Designing an antibody against the BRCT domain of a bacterial DNA ligase

A protein loop beside a helix poses a mixed chemical problem. Exposed backbone needs hydrogen-bond partners, charged side chains need water or opposite charges, and the nonpolar groups between them favor burial. Such a site lies on the BRCT domain of DNA ligase from Idiomarina loihiensis, and the binder here is an antibody Fv. All structures and binding effects are computed estimates that only experiment could confirm.

Target: VQSDRLSGNTYVITGTLSTMTRDEAKSALEALGAKVASSVSKKTTALVAGENAGSKLTKAQSLGLDILDENALAELLSD

Starting Fv: VH: QVQLVESGPGRVKPSQTLSLTCTVSGDSISFIGLNWNWIRQPAGKELEWIGRIDSIETAYYNPSLKSRVTISVDRSKNEFSLTLNSVTAADTAVYFCGRNKRYPPGEYWGQGTLVTVSS VL: AIQMTQSPSTLSASVGDRVTITCRASQDVEGLLAWYQQKPGKAPKLLIYDVDTLRSGVPTRFSGSGSGTEFTLTISSLQPDDFASYYCQQLMIPSTFGRGTKVEIK

Modelled complex:
């Protein structure tokens, strides 16, 4: 079942998540109407950063994007 | 009908702390993708970005002010605040709070509040 | 931080004139460039974001162009309401503004 709660939002997932796989996180976001992209851009709503997030985290910080940790992702998905 | 209203003292003595609050209505400080900014403008001078805080309370600051500035949120009151320590006359300016939305871009500013630093 | 050099600082013009204001960034801003109009005693008003995208409700006589480090705001035919100050802002972190351009009646 698809929702439009996150419609118009774009997320990037980077690093290793402890409670779900990146594919599971992607599917959960897409079920709520979000787009999940492979690279960070000015159109990105937020970066979901797990452990060892790397260069995508640095790029996201320089662009001033919201950086969601795994707890913030869980709160976003549960709404 | 997002509205932002700055509040705080209009005058602060040198070496003391400037504290301002921005009260937000029509939107939530907790929404992902919104950024809450402080910007200032001395009379007749350029706009200066002070810093921002996001919905998960991560703050970024202008490096020239970073040692003296703190931005924080009060989720229960739907407010965010600016604290600037050790003020001097150079800190006299109109202070604006603002909400920036990354995509699609959207921006709201408060009306501004003048803060004068004088003995 | 990325420095923004805005020119001219003051511009005298008549109604109907084409007005061009430029901003140069000290390094690439990745298209995070906005233009604002500000009238005395008021907060700045966003005109253009992402270099060339006009905000809803802004008259089409306003346009933006540029890429990389060089950016231009153009008013194709100046109107009485357009006498104001204009600022560019780059939105990388940390964000910076140009020094502004005051557009005055000739």
């Amino acid at each position: 079942v698809q929702s439009d709660r996150l419609s118009g939002n774009t997320y990037v997932i980077t690093g290793t998540l402890s409670t779900m796989t990146r594919d599971e996180a992607k599917s959960a976001l897409e079920a709520l109407g979000a787009k999940v992209a492979s690279s960070v851009s000015k159109k990105t709503t937020a970066l979901v950063a797990g452990e060892n997030a790397g260069s995508k985290l640095t790029k996201a910080q320089s662009l001033g994007l919201d950086i969601l940790d795994e707890n913030a992702l869980a709160e976003l998905l549960s709404d | 009908q997002v509205q932002l209203v700055e509040s705080g003292p209009g005058r602060v003595k040198p070496s003391q702390t400037l504290s301002l609050t921005c009260t937000v209505s029509g939107d939530s400080i907790s929404f992902i993708g919104l950024n809450w900014n402080w910007i200032r403008q001395p009379a007749g001078k350029e706009l200066e970005w002070i810093g921002r805080i996001d919905s998960i309370e991560t703050a970024y600051y202008n490096p020239s002010l970073k040692s003296r500035v703190t931005i924080s949120v009060d989720r229960s009151k739907n407010e965010f605040s600016l604290t600037l320590n050790s003020v001097t006359a150079a800190d006299t300016a109109v202070y604006f709070c603002g909400r920036n939305k990354r995509y699609p871009p959207g921006e709201y500013w408060g009306q501004g509040t003048l803060v004068t630093v004088s003995s | 931080a990325i420095q923004m050099t805005q020119s001219p600082s003051t511009l005298s013009a008549s109604v109907g004139d084409r007005v061009t204001i430029t901003c140069r960034a000290s390094q690439d801003v990745e298209g995070l460039l906005a233009w604002y109009q500000q009238k005395p005693g008021k907060a700045p008003k966003l005109l253009i974001y992402d270099v060339d995208t006009l905000r809803s409700g802004v008259p089409t006589r306003f346009s933006g162009s540029g890429s990389g480090t060089e950016f231009t705001l153009t008013i194709s035919s100046l109107q009485p309401d357009d006498f104001a100050s204009y600022y560019c802002q780059q939105l990388m972190i940390p964000s910076t503004f140009g020094r502004g351009t005051k557009v005055e009646i000739k």

Numbering runs sequentially along each chain. H: and L: mark the antibody's heavy and light chains, and unprefixed residues belong to the target. Initially, the heavy chain lies along the loop from G64 to L68, while the light chain meets K42 and the helix bearing K59, S62 and L63. Each candidate is built on and compared with the parent, the best design so far.

Given H:S55H+H:R102Y, predicted binding drops. In the parent, H:S55 in CDR-H2 grazes D66, while H:R102 in CDR-H3 hydrogen-bonds to the L63 backbone and rests against L65. Rings may fit these places poorly, but the candidate has no reliable bound structure to show which substitution is responsible.

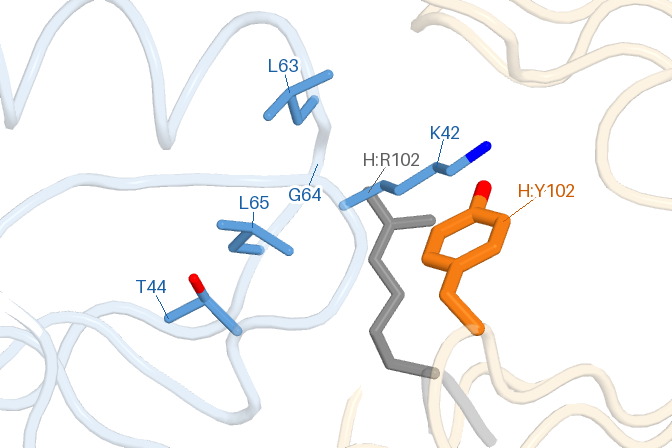
H:R102Y near K42, L63, G64 and L65, with the old side chain gray, the new one orange and target residues blue. In every panel, a dashed line is a polar contact in that particular model; the description keeps to bonds found in a majority of the models.

With H:R102E+L:I93P, the model expects diminished binding. Glutamate cannot replace arginine as a donor to the L63 backbone. In CDR-L3, L:I93 covers G64 and pairs backbone to backbone with S62, an arrangement that proline could disturb. Both explanations are inferences, since the complex is not modelled with confidence.

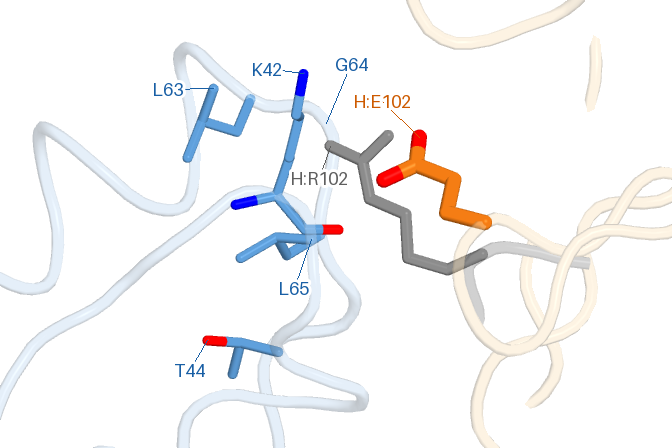
H:R102E near K42, L63, G64 and L65.

The H:G33M+H:R102Y candidate is predicted to associate less readily than the parent. H:G33 in CDR-H1 hydrogen-bonds to D66 through its backbone, and adding a side chain may obstruct that close approach. However, the arginine's bond to L63 is also at stake, and no dependable pose emerges.

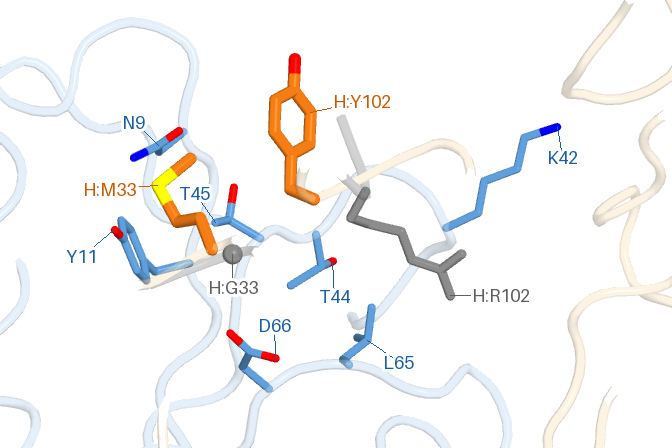
H:G33M+H:R102Y laid onto the parent's pose, near K42, T45, L65 and D66.

Per the model, H:R52Y+H:Y103F probably lowers affinity. H:R52 in CDR-H2 lies against G64 and hydrogen-bonds to its backbone, while H:Y103 in CDR-H3 leans on K43. One substitution exchanges a flexible donor for a rigid ring and the other removes a hydroxyl, but the uncertain pose leaves the cause open.

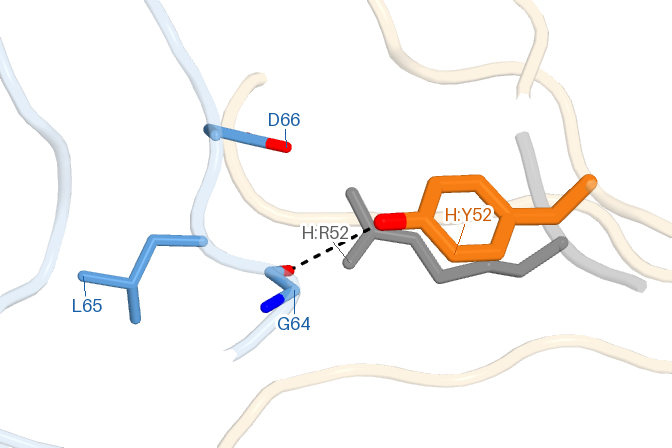
H:R52Y near G64, L65 and D66.

The prediction is that H:Y60L weakens binding. This CDR-H2 tyrosine only brushes Q61, L65 and I67, yet replacing it leaves no trustworthy docking arrangement. Its ring or hydroxyl may matter more than those light contacts suggest.

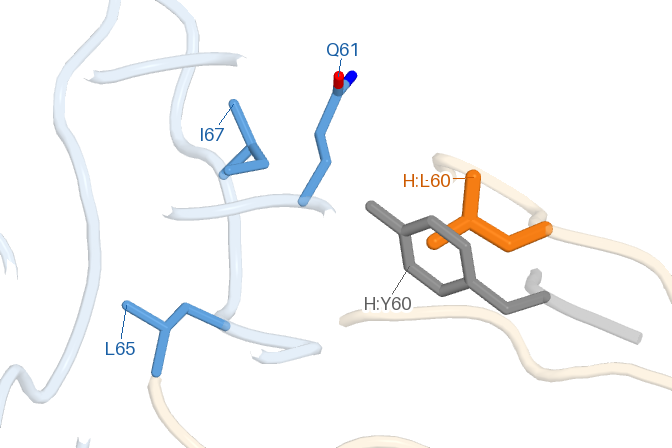
H:Y60L near Q61, L65 and I67.

Given H:I56T, computed binding rises. The CDR-H2 isoleucine sits against I67 and L68, whereas threonine makes only glancing contact with these residues and D66. A smaller, polar side chain may suit a position beside aspartate and exposed backbone, although the contacts alone do not explain the gain. This candidate becomes the parent.

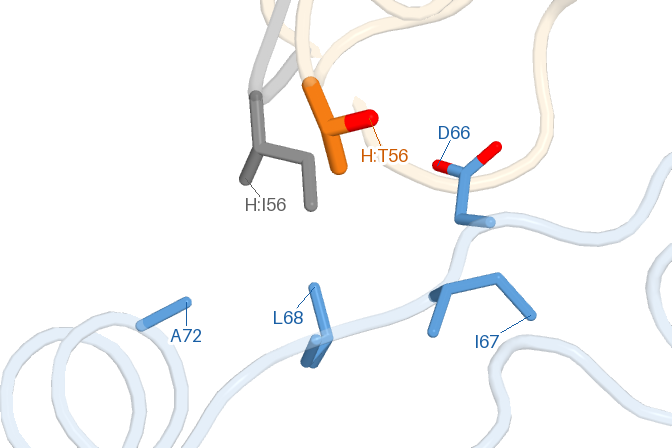
H:I56T near D66, I67 and L68.

With H:I32K+H:N35Q, the model expects greatly diminished binding and finds no convincing pose. In CDR-H1, H:I32 nestles against D66 and L68, and H:N35 skims G64 and D66. Lysine might complement the aspartate, but it also brings charge to a nonpolar contact with L68. The two substitutions cannot be judged separately here.

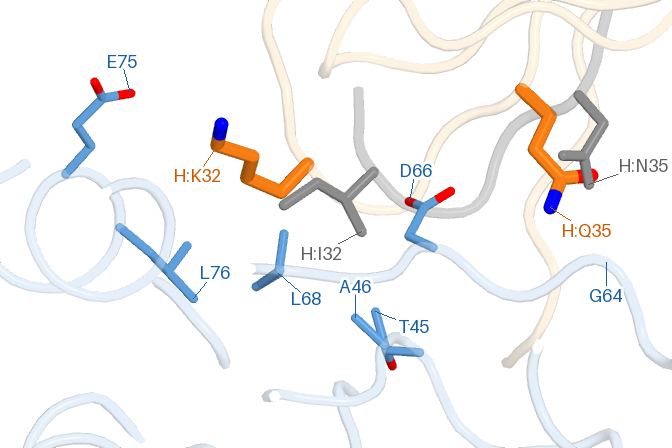
H:I32K+H:N35Q near G64, D66, L68 and L76.

The L:G31W+L:L32Y+L:D50N+L:L91T candidate is predicted to associate far less readily. In the parent, K42 is held by a backbone hydrogen bond from L:G31, packing from L:L32 and a salt bridge from L:D50 in CDR-L2, while L:L91 lightly touches L63. Adding bulk and removing the countercharge plausibly dismantles this lysine site, though the new arrangement is unresolved.

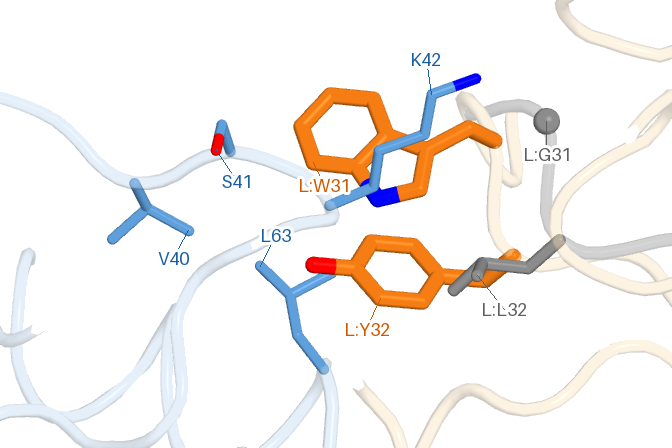
L:G31W+L:L32Y near V40, S41, K42 and L63.

Per the model, H:N35Q+H:R102L probably boosts affinity greatly. Glutamine, one methylene longer than asparagine, reaches the G64 backbone and forms a hydrogen bond. Leucine gives up the arginine's bonds to the L63 and G64 backbone and rests lightly near K42, L63 and L65. H:R52 also releases G64, and H:Y60 settles against it. A neutral donor may serve this loop better than arginines close to the target's lysines, but the credit belongs to the pair. Both substitutions pass into the new parent.

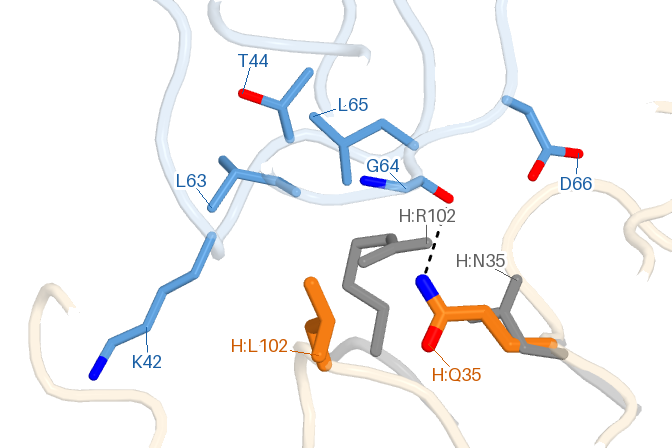
H:N35Q+H:R102L near K42, L63, G64 and D66.

The prediction is that H:I32F+H:L34Q+H:L102H+L:I93P weakens binding sharply. Phenylalanine keeps L68 and reaches L76 but leaves D66, glutamine grazes D66 as H:L34 does, and histidine lies against L65. Proline, which lacks an amide hydrogen, loses the backbone bond to S62. H:Y60 and L:M92 also lose their packing, and fresh contacts from H:R52, L:E30 and L:L32 apparently do not compensate. The S62 bond is a plausible cause, though not an isolated one.

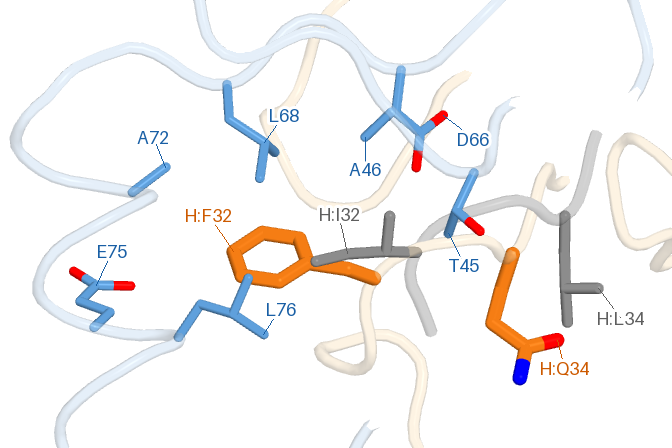
H:I32F+H:L34Q near D66, L68 and L76.

Given L:L91Y, predicted binding drops steeply, and no credible complex remains. This CDR-L3 leucine makes only marginal contact with L63, so lost target contact explains little. The larger ring may instead disturb the packing of the antibody's own loops.

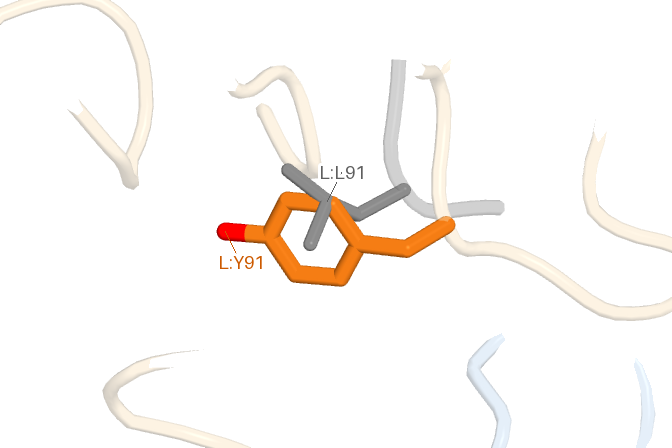
L:L91Y, with no target residue close enough to be drawn.

With H:S55R+H:Y60T, the model expects diminished binding. Arginine trades the hydrogen bond that H:S55 now makes to D66 for a salt bridge with D79. Threonine loses the tyrosine's contact with G64, to which H:R52 returns. An outlying ion pair seems a poor exchange for contacts on the central loop.

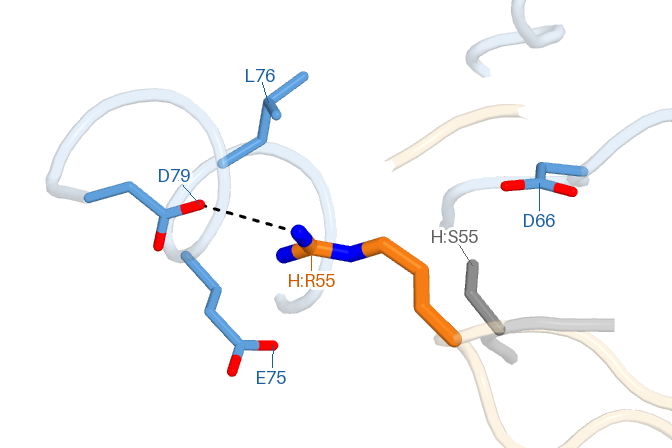
H:S55R near D66, E75, L76 and D79.

The H:L102I+L:L91G candidate is predicted to associate far less readily than the parent. Isoleucine presses more closely on K42, G64 and L65, and glycine remains just within reach of L63, but H:Q35 loses its bond to G64. Either the shifted branch or the space left by the missing leucine could unsettle that bond. Closer packing need not mean a better design.

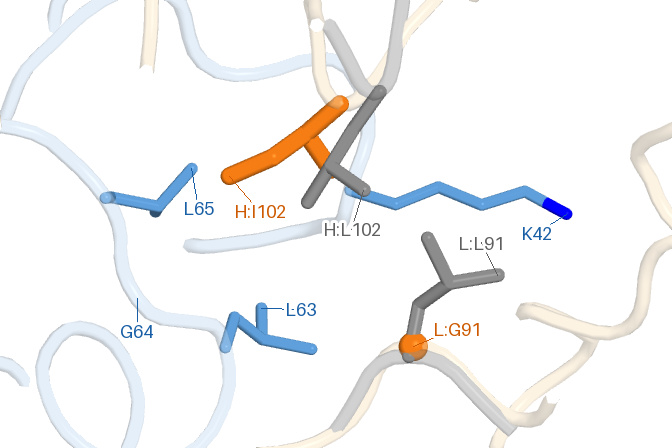
H:L102I+L:L91G near K42, L63, G64 and L65.

Per the model, H:I32L+H:D54N+H:P105Y+L:I93Q probably boosts affinity. H:D54 in CDR-H2 places a negative charge beside D66, whereas asparagine removes that repulsion and hydrogen-bonds to the G64 and L65 backbone. H:S55 now bonds to D66 through its backbone instead, and H:T56 gains backbone and side-chain bonds to D66. H:L32 and L:Q93 preserve their predecessors' contacts, and neither residue at H:105 steadily touches the target. H:D54N offers the clearest rationale but is not tested alone. All four substitutions are carried forward.

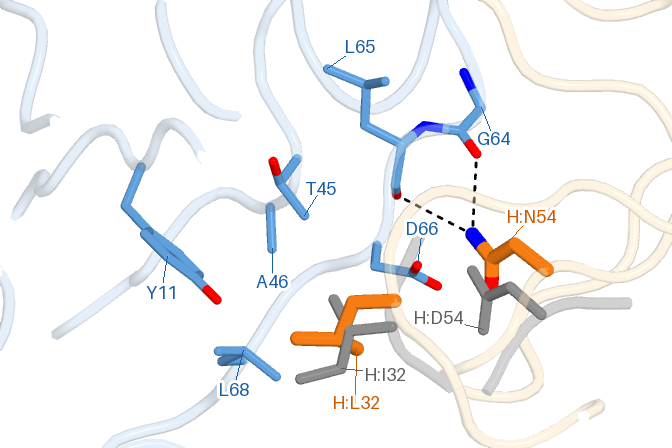
H:I32L+H:D54N near G64, L65, D66 and L68.

The prediction is that H:K101R+L:M92L leaves binding about unchanged. Neither basic residue at H:101 in CDR-H3 engages the target steadily. In CDR-L3, methionine lies against L63, while leucine just brushes S62 and L63. These conservative exchanges seem tolerated, and the parent is retained.

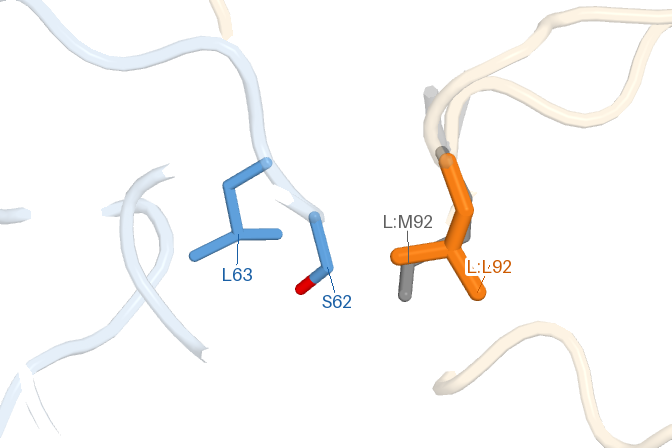
L:M92L near S62 and L63.

The best design therefore carries H:I32L+H:N35Q+H:D54N+H:I56T+H:R102L+H:P105Y+L:I93Q. It has a confidently modelled interface and is predicted to bind far better than the starting antibody.

Final Fv: VH: QVQLVESGPGRVKPSQTLSLTCTVSGDSISFLGLQWNWIRQPAGKELEWIGRINSTETAYYNPSLKSRVTISVDRSKNEFSLTLNSVTAADTAVYFCGRNKLYPYGEYWGQGTLVTVSS VL: AIQMTQSPSTLSASVGDRVTITCRASQDVEGLLAWYQQKPGKAPKLLIYDVDTLRSGVPTRFSGSGSGTEFTLTISSLQPDDFASYYCQQLMQPSTFGRGTKVEIK

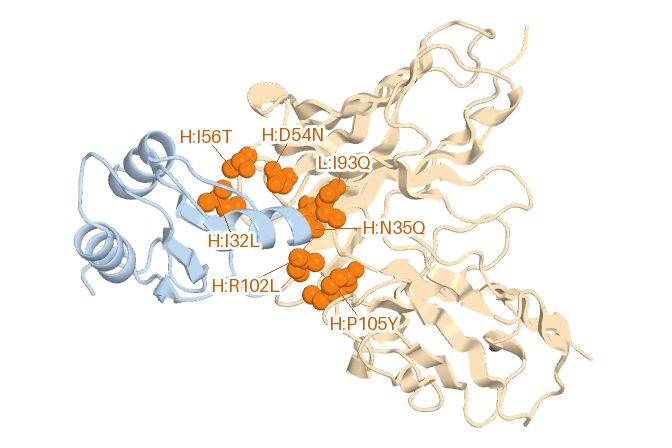
The whole final complex, with the target pale blue, the binder pale orange and side chains that differ from the start as orange spheres.

The predictions favor a binder that meets the backbone from L63 to I67, and the D66 side chain, with neutral hydrogen-bond partners: H:Q35, H:N54, H:S55 and H:T56, supported by the backbone of H:G33. Around them, they favor an aliphatic side chain at H:32 against L68, leucine at H:102 beside K42, and tyrosine at H:60, which covers G64 and bonds to the Q61 backbone. H:Y103 rests on K42 and K43. The light chain supplies the countercharges, L:D50 for K42 and L:E30 for K59, along with nonpolar contact from L:L32 on K42 and L:M92 on L63, and a backbone bond from L:93 to S62.

The predictions argue against replacing H:Y60 with a smaller side chain or L:L91 with tyrosine. Less directly, because the evidence comes from combined substitutions, they discourage an acid beside D66, proline at L:93, small residues at L:91, and added bulk or lost negative charge around K42.